User: The target is a heavy-metal-associated domain-containing protein from a Calditrichota bacterium, and the binder is a nanobody.

Target sequence: METVITVKGMKCGGCANTVEESIKKISGVQSVSVNLESGHVTVQSNESIPQTAFEMAVSSAGFTFVKS

Starting nanobody: QVQLVESGGGLVQTGGSLRLSCAASGRTDSIEAMGWFRQAPGKEREFVSSIDWSSGIAFYANSVKGRFTISRDNAKNTVYLQMNSLKAEDTAVYYCAALVLEDYDSEDGETTLYWGQGTQVTVSS

The two are predicted to dock like this:
Amino acid sequence: METVITVKGMKCGGCANTVEESIKKISGVQSVSVNLESGHVTVQSNESIPQTAFEMAVSSAGFTFVKS
Amino acid sequence: QVQLVESGGGLVQTGGSLRLSCAASGRTDSIEAMGWFRQAPGKEREFVSSIDWSSGIAFYANSVKGRFTISRDNAKNTVYLQMNSLKAEDTAVYYCAALVLEDYDSEDGETTLYWGQGTQVTVSS
Repeated sequence: METVITVKGMKCGGCANTVEESIKKISGVQSVSVNLESGHVTVQSNESIPQTAFEMAVSSAGFTFVKS
Repeated sequence: QVQLVESGGGLVQTGGSLRLSCAASGRTDSIEAMGWFRQAPGKEREFVSSIDWSSGIAFYANSVKGRFTISRDNAKNTVYLQMNSLKAEDTAVYYCAALVLEDYDSEDGETTLYWGQGTQVTVSS
């Protein structure tokens, strides 16, 4: 499964890495790819993961999840 | 504003169990999710488990799946973490977190993540 979320506040590679690592810890996440220019985070998973799990992970890292 | 109060931490031997509780008070009508994070000495705070408030669907970190169970009581605005088969690497301060939809921001409503004060869990051999 592929899920694309939007995250504001990532200004550098270190920020992107922090978001990536937070999301990777969720069970079922297989890979995470961050595009700093767009703020898009692409998540590959083998489970359907509710949006609130992503919101919590992103918010815990100090960044803003954009609701769509 | 939401206040979170954790309880249930303590000292336990490897293989033991503990049950953590976290009660939310204040403006709790807009809770979207609750969950648990932990921080071991010298490490960053890491995700442990969360539960979606409306659906009740639970999610876990890989490191705890199969050993920890999160549950909720919507009427009490309380989340629980049952921790079984504890290992030394589970030693950490455990923080309750709540994702709350706020209506008072300058834009459309946005969510705020609230944190408890933390409760210490120590697993000794």

What is the site like?

Advisor: It spans a helical face bearing Thr52, Met56 and Ser60, loops around Ile26 and Pro50, and a strand running through Lys67. Numbering is sequential along each chain, with no antibody scheme. All structures and binding outcomes here are computational estimates, and none has been measured.

User: How does F59Y + L101P fare?

Advisor: Predicted binding is unchanged, so the starting design stays. In CDR2, Tyr59 keeps Phe59's contacts with the target's Ile26, Ile49 and Pro50 and adds hydrogen bonds to Glu47 and the Ser27 backbone. In CDR3, proline gives up a faint contact with target Lys67, and binder Asp52 loses its hydrogen bond to Thr52. Gains and losses may cancel.

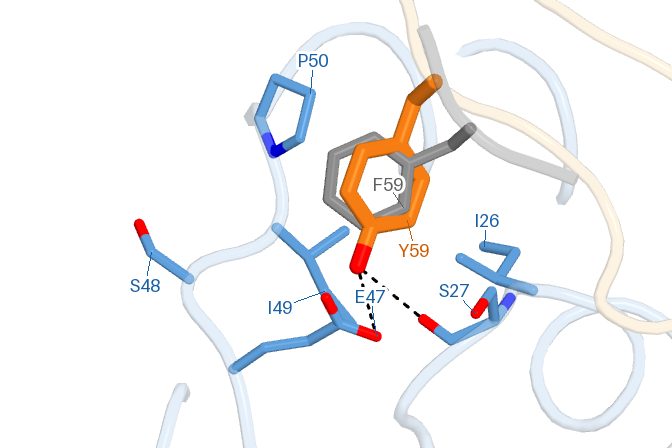
F59Y beside target Ile26, Ser27, Glu47 and Pro50, with the old side chain gray, the new one orange and target residues blue. Each close-up shows one of several predicted models, with close polar atoms joined by dashes; the text follows the consensus of the predictions, so the two can differ.

User: What about G109E?

Advisor: It is predicted to be neutral and is not kept. Gly109 in CDR3 has no stable contact, and glutamate only grazes the target's Lys67, forming no salt bridge.

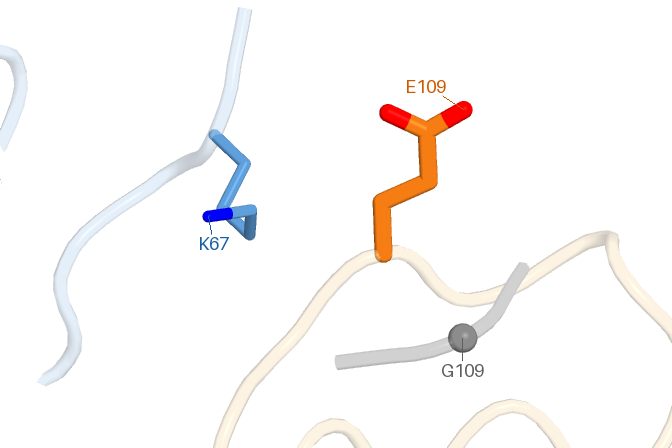
G109E near target Lys67, with the old binder laid onto the new pose.

User: And D52R + L113N?

Advisor: This variant scores below the starting design. Binder Asp52 hydrogen-bonds to target Thr52, while Leu113 in CDR3 covers Met56, Ser59 and Ser60. The variant has no reliable pose, so its contacts are unknown. A bulky arginine or the loss of hydrophobic cover could be responsible.

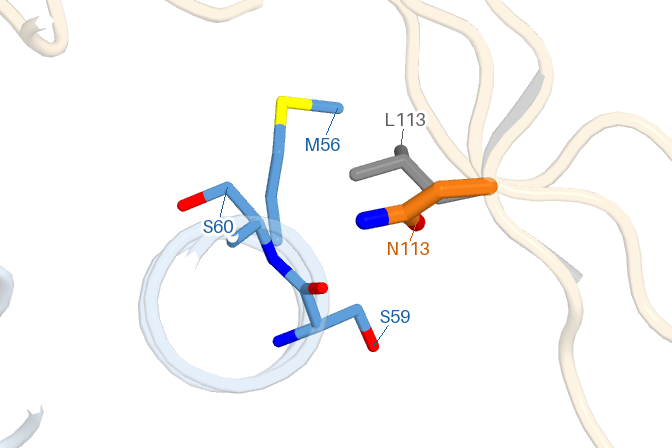
L113N by target Met56, Ser59 and Ser60, with the variant laid onto the earlier pose.

User: What does G35S + L99F do?

Advisor: Predicted binding is greatly reduced. Gly35 in CDR1 lies just within reach of target Met56, and Leu99 in CDR3 rests against Thr52, Glu55 and Met56. The variant cannot be placed confidently. Both mutations add bulk near Met56, so either may crowd it.

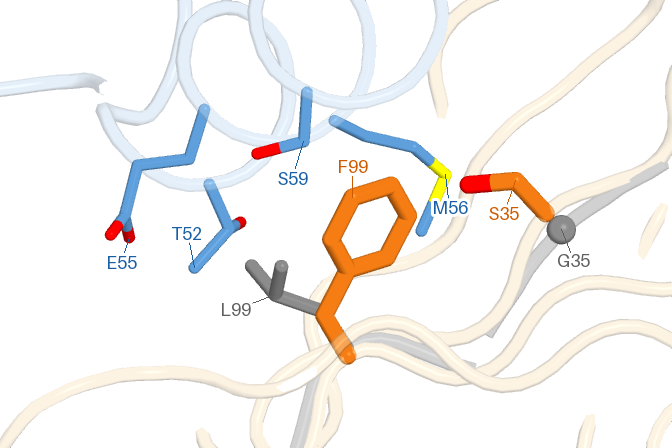
G35S + L99F near target Thr52, Glu55 and Met56, with the variant laid onto the earlier pose.

User: How about L101Q?

Advisor: It scores level with the starting design, which stays. Leucine and glutamine both merely brush target Lys67, suggesting that this position contributes little here.

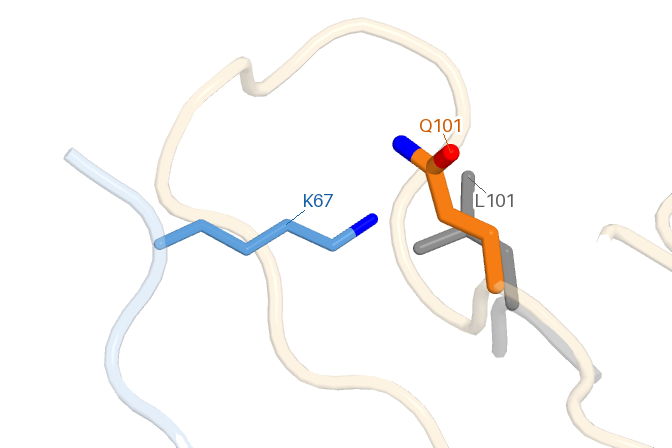
L101Q beside target Lys67.

User: What happens with S50D + T111V?

Advisor: It is predicted to bind far more tightly and becomes the best design so far. In CDR2, Ser50 only skims target Ala53 and Met56, whereas Asp50 hydrogen-bonds to Thr52 and presses against Thr52 and Met56. In CDR3, Thr111 hardly reaches Glu55 and Lys67, whereas Val111 lies against Phe65 and Lys67 and forms a backbone hydrogen bond with Phe65.

Elsewhere, binder Glu44 gains a salt bridge to Lys25 and Phe47 shifts from Ile26 to Met56, while Asp52 and Tyr60 lose hydrogen bonds. Aspartate is a good acceptor for a threonine hydroxyl, and valine suits strand pairing beside an aromatic ring, but the credit cannot be divided.

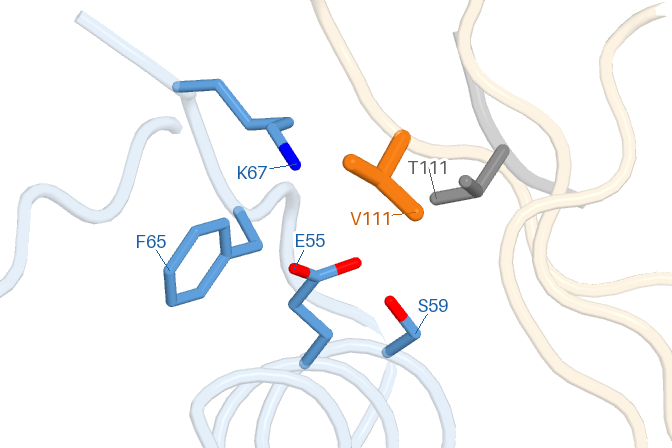
T111V beside target Glu55, Phe65 and Lys67.

User: What does G35H do on that background?

Advisor: It is strongly disfavored by the calculation. Glycine's light contact with target Met56 gives way to a model with no dependable pose. This mutation comes alone, and the likely explanation is that there is too little room for a ring.

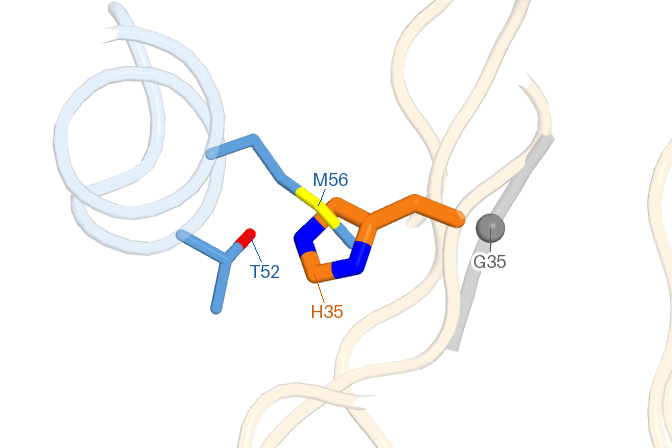
G35H near target Thr52 and Met56, with the variant laid onto the earlier pose.

User: And G109E on this background?

Advisor: Predicted binding is improved, and the mutation is carried forward. Binder position 109 now forms a backbone hydrogen bond with target Lys67, as either glycine or glutamate, so the contacts don't explain the gain. Replacing flexible glycine may steady a pairing that was absent when this mutation was neutral.

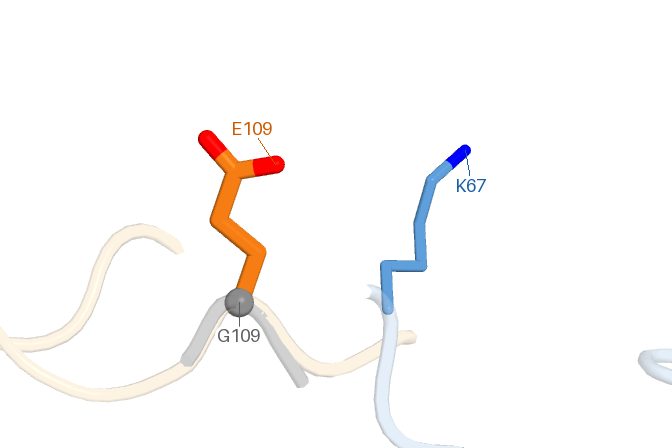
G109E beside target Lys67.

User: How does A58P + D108T compare?

Advisor: It is predicted to bind more weakly and is dropped. Neither alanine nor proline at CDR2 position 58 has a stable contact, and CDR3 position 108 touches target Val66 either way. Binder Asp52 loses contact with Thr52, perhaps because proline distorts CDR2, though the cause is unresolved.

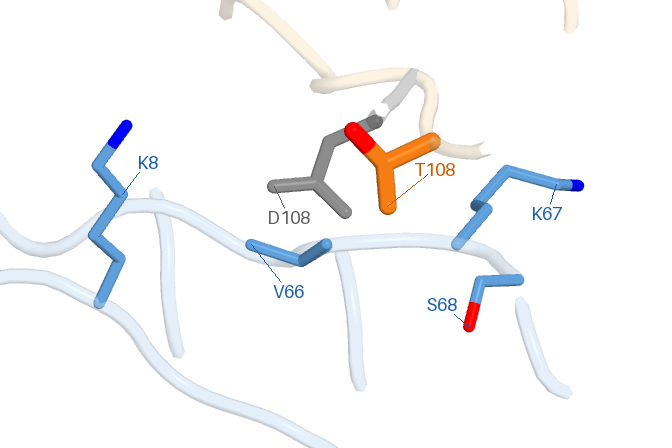
D108T near target Lys8, Val66 and Lys67.

User: What about Y104T + L113I?

Advisor: This variant scores above the best design so far and replaces it. CDR3 position 104 makes no lasting contact before or after, and Ile113 meets target Ser59 and Ser60 as leucine does. Binder Ala97 gains contact with Met56 and Val111 with Phe65, while Leu99 loses Thr52. The loop may settle more snugly, through either mutation.

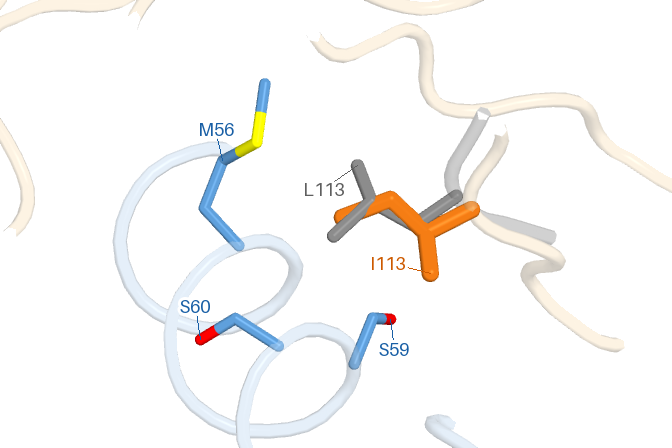
L113I beside target Met56, Ser59 and Ser60.

User: And L99K + I113D?

Advisor: The pair is predicted to be strongly deleterious. Binder Leu99 lies against target Glu55 and Met56, and Ile113 against Ser59 and Ser60, but the variant has no trustworthy pose. Burying charges where hydrocarbon covered the helix is probably costly, even with Glu55 near the lysine.

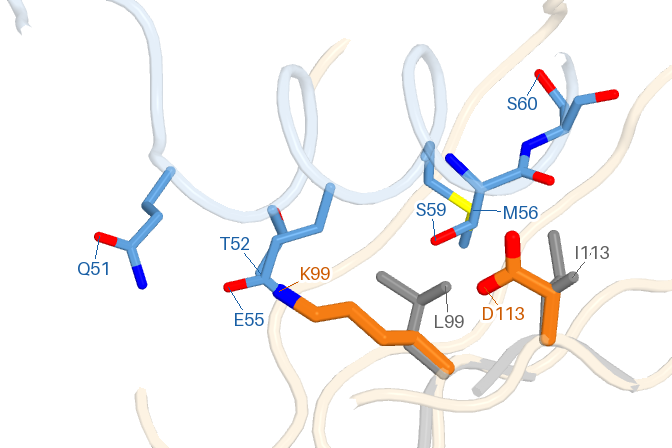
L99K + I113D near target Glu55, Met56, Ser59 and Ser60, with the variant laid onto the earlier pose.

User: What does D50N do?

Advisor: Predicted binding is reduced. Asn50 retains the hydrogen bond to target Thr52 and the Met56 contact, but fits less closely against Thr52. Binder Phe47 also loses Met56, and Asp52 loses Thr52. Since the two side chains are similar in size, the carboxylate itself seems to matter.

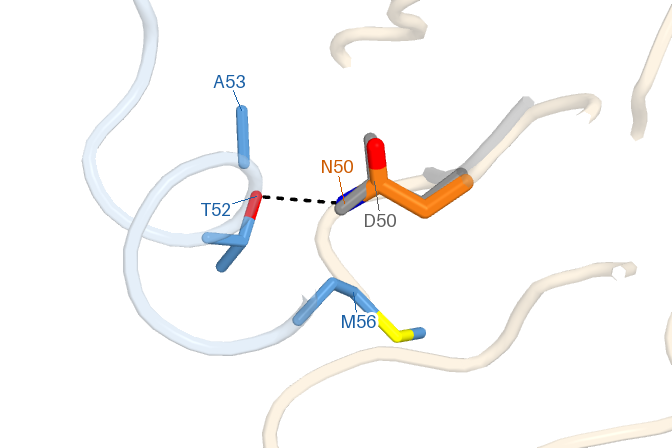
D50N beside target Thr52, Ala53 and Met56.

User: How does E32N + I113N fare?

Advisor: It scores far below the best design so far. Glu32 in CDR1 forms a salt bridge with target Lys67, despite sitting near the like-charged Glu55, and Ile113 covers Ser59 and Ser60. No confident placement emerges for the variant. Losing the charge pair, the hydrophobic cover or both may outweigh any relief from repulsion.

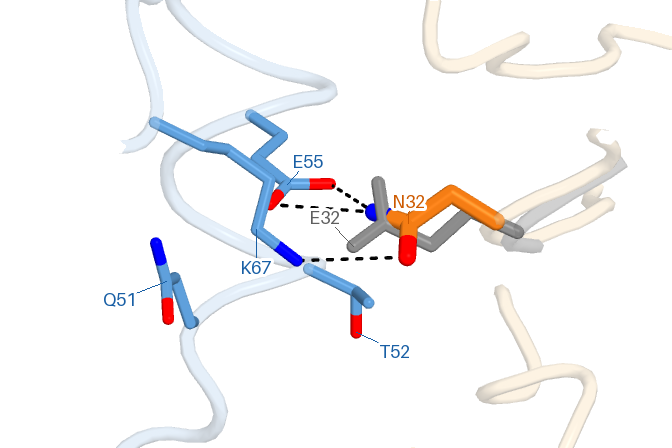
E32N near target Glu55 and Lys67.

User: What about D50E + E110Y?

Advisor: The calculation strongly disfavors it. Glu50 keeps aspartate's contacts and also reaches target Ala53. In CDR3, Tyr110 trades glutamate's salt bridge with Lys8 for a hydrogen bond, keeps Thr64 and adds contact with Lys8 and Val66. However, binder Asp52, Ala97 and Val111 lose contact with Thr52, Met56 and Phe65, respectively. The longer acid or the lost salt bridge may be to blame.

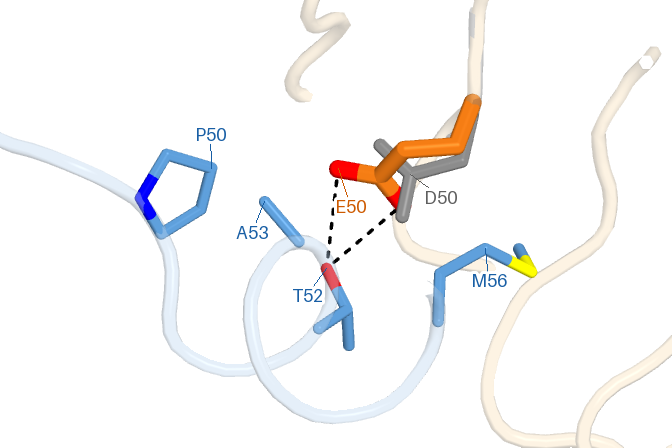
D50E beside target Thr52, Ala53 and Met56.

User: And D50F?

Advisor: It is predicted to bind much more weakly. Phe50 touches target Met56 but cannot hydrogen-bond to Thr52. Binder Asp52 takes over that bond and Ile57 reaches Pro50, yet the Glu44 salt bridge to Lys25 and Phe59's contact with Ile26 disappear. A large nonpolar ring apparently shifts the whole fit.

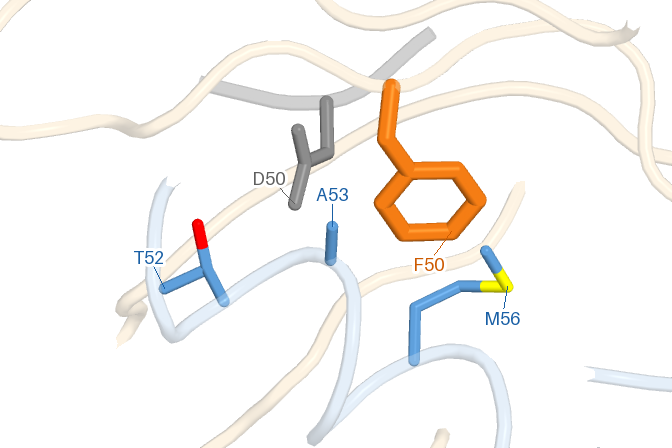
D50F beside target Thr52, Ala53 and Met56.

User: What happens with F59L?

Advisor: Predicted binding is sharply reduced. Phe59 spreads across target Ile26, Ser27, Pro50 and Ala53, whereas leucine makes only glancing contacts there. Binder Asp50 loses its hydrogen bond to Thr52, Phe47 leaves Met56, and the Glu44 salt bridge breaks. Given that tyrosine was tolerated in an earlier pair, this patch seems to need a broad aromatic ring.

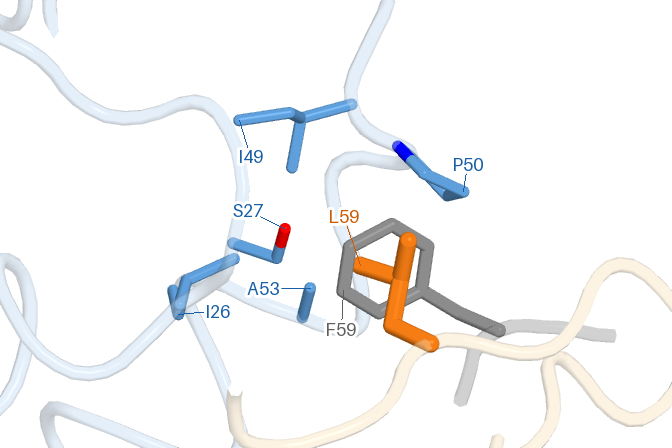
F59L beside target Ile26, Ser27, Pro50 and Ala53.

User: How about F59L + D108K?

Advisor: This also scores far below the best design so far. Leu59 keeps only target Pro50, while Lys108 touches Val66 as aspartate does. The losses elsewhere match those of F59L alone, which is probably enough to explain the result, so little is learned about lysine.

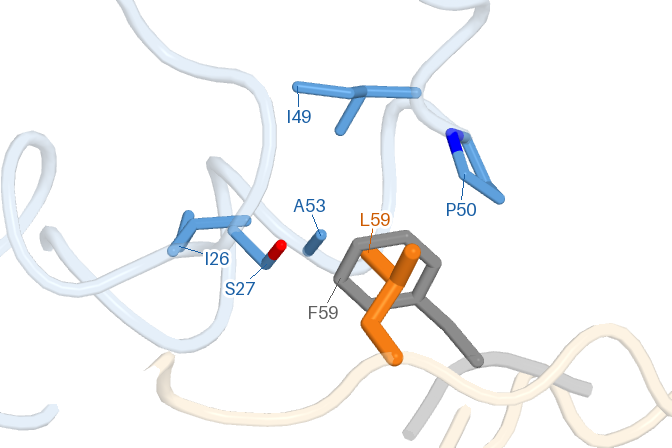
F59L, from the paired variant, beside target Ile26, Ser27 and Pro50.

User: What does E109I do?

Advisor: It is predicted to be neutral, so Glu109 stays. Isoleucine preserves the backbone hydrogen bond with target Lys67, although binder Glu32 and Leu101 lose some contact with that lysine and Glu32 gains Thr52. This suggests that the earlier benefit of G109E owed more to replacing glycine than to adding charge.

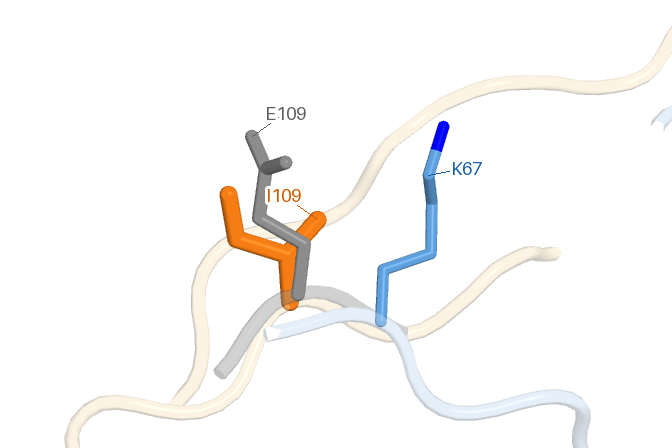
E109I beside target Lys67.

User: Which design is best overall?

Advisor: The one carrying S50D + Y104T + G109E + T111V + L113I. It has a confidently modelled interface and is predicted to bind far more tightly than the start.

Final sequence: QVQLVESGGGLVQTGGSLRLSCAASGRTDSIEAMGWFRQAPGKEREFVSDIDWSSGIAFYANSVKGRFTISRDNAKNTVYLQMNSLKAEDTAVYYCAALVLEDTDSEDEEVTIYWGQGTQVTVSS

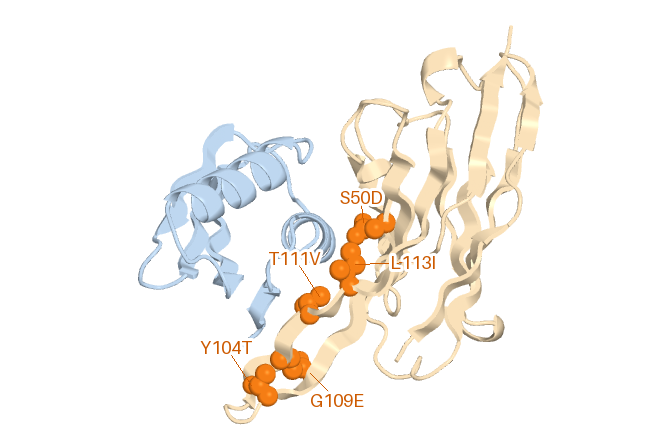
The final complex, with the target pale blue, the binder pale orange and side chains that differ from the start as orange spheres.

User: What does this target want from a binder?

Advisor: The predictions favor a close, mostly nonpolar fit around the target's Met56, Ser59 and Ser60, supplied by binder Phe37, Phe47, Ala97, Leu99, Ile113 and Trp115, with glycine at 35 leaving room. Target Thr52 is best met by a short acid at binder position 50, and the patch around Ile26 and Pro50 by an aromatic ring at 59.

Along the target's strand, they favor backbone pairing with Phe65 and Lys67, through Val111 and a non-glycine residue such as glutamate or isoleucine at 109. Binder Glu32, Glu44 and Glu110 pair with target Lys67, Lys25 and Lys8, though none is tested alone.

The calculation disfavors histidine at 35, asparagine or phenylalanine at 50, and leucine at 59. On the weaker evidence of paired mutations, it also argues against polar or charged residues at 99 and 113, extra bulk at 99, and removing the acids at 32 and 110.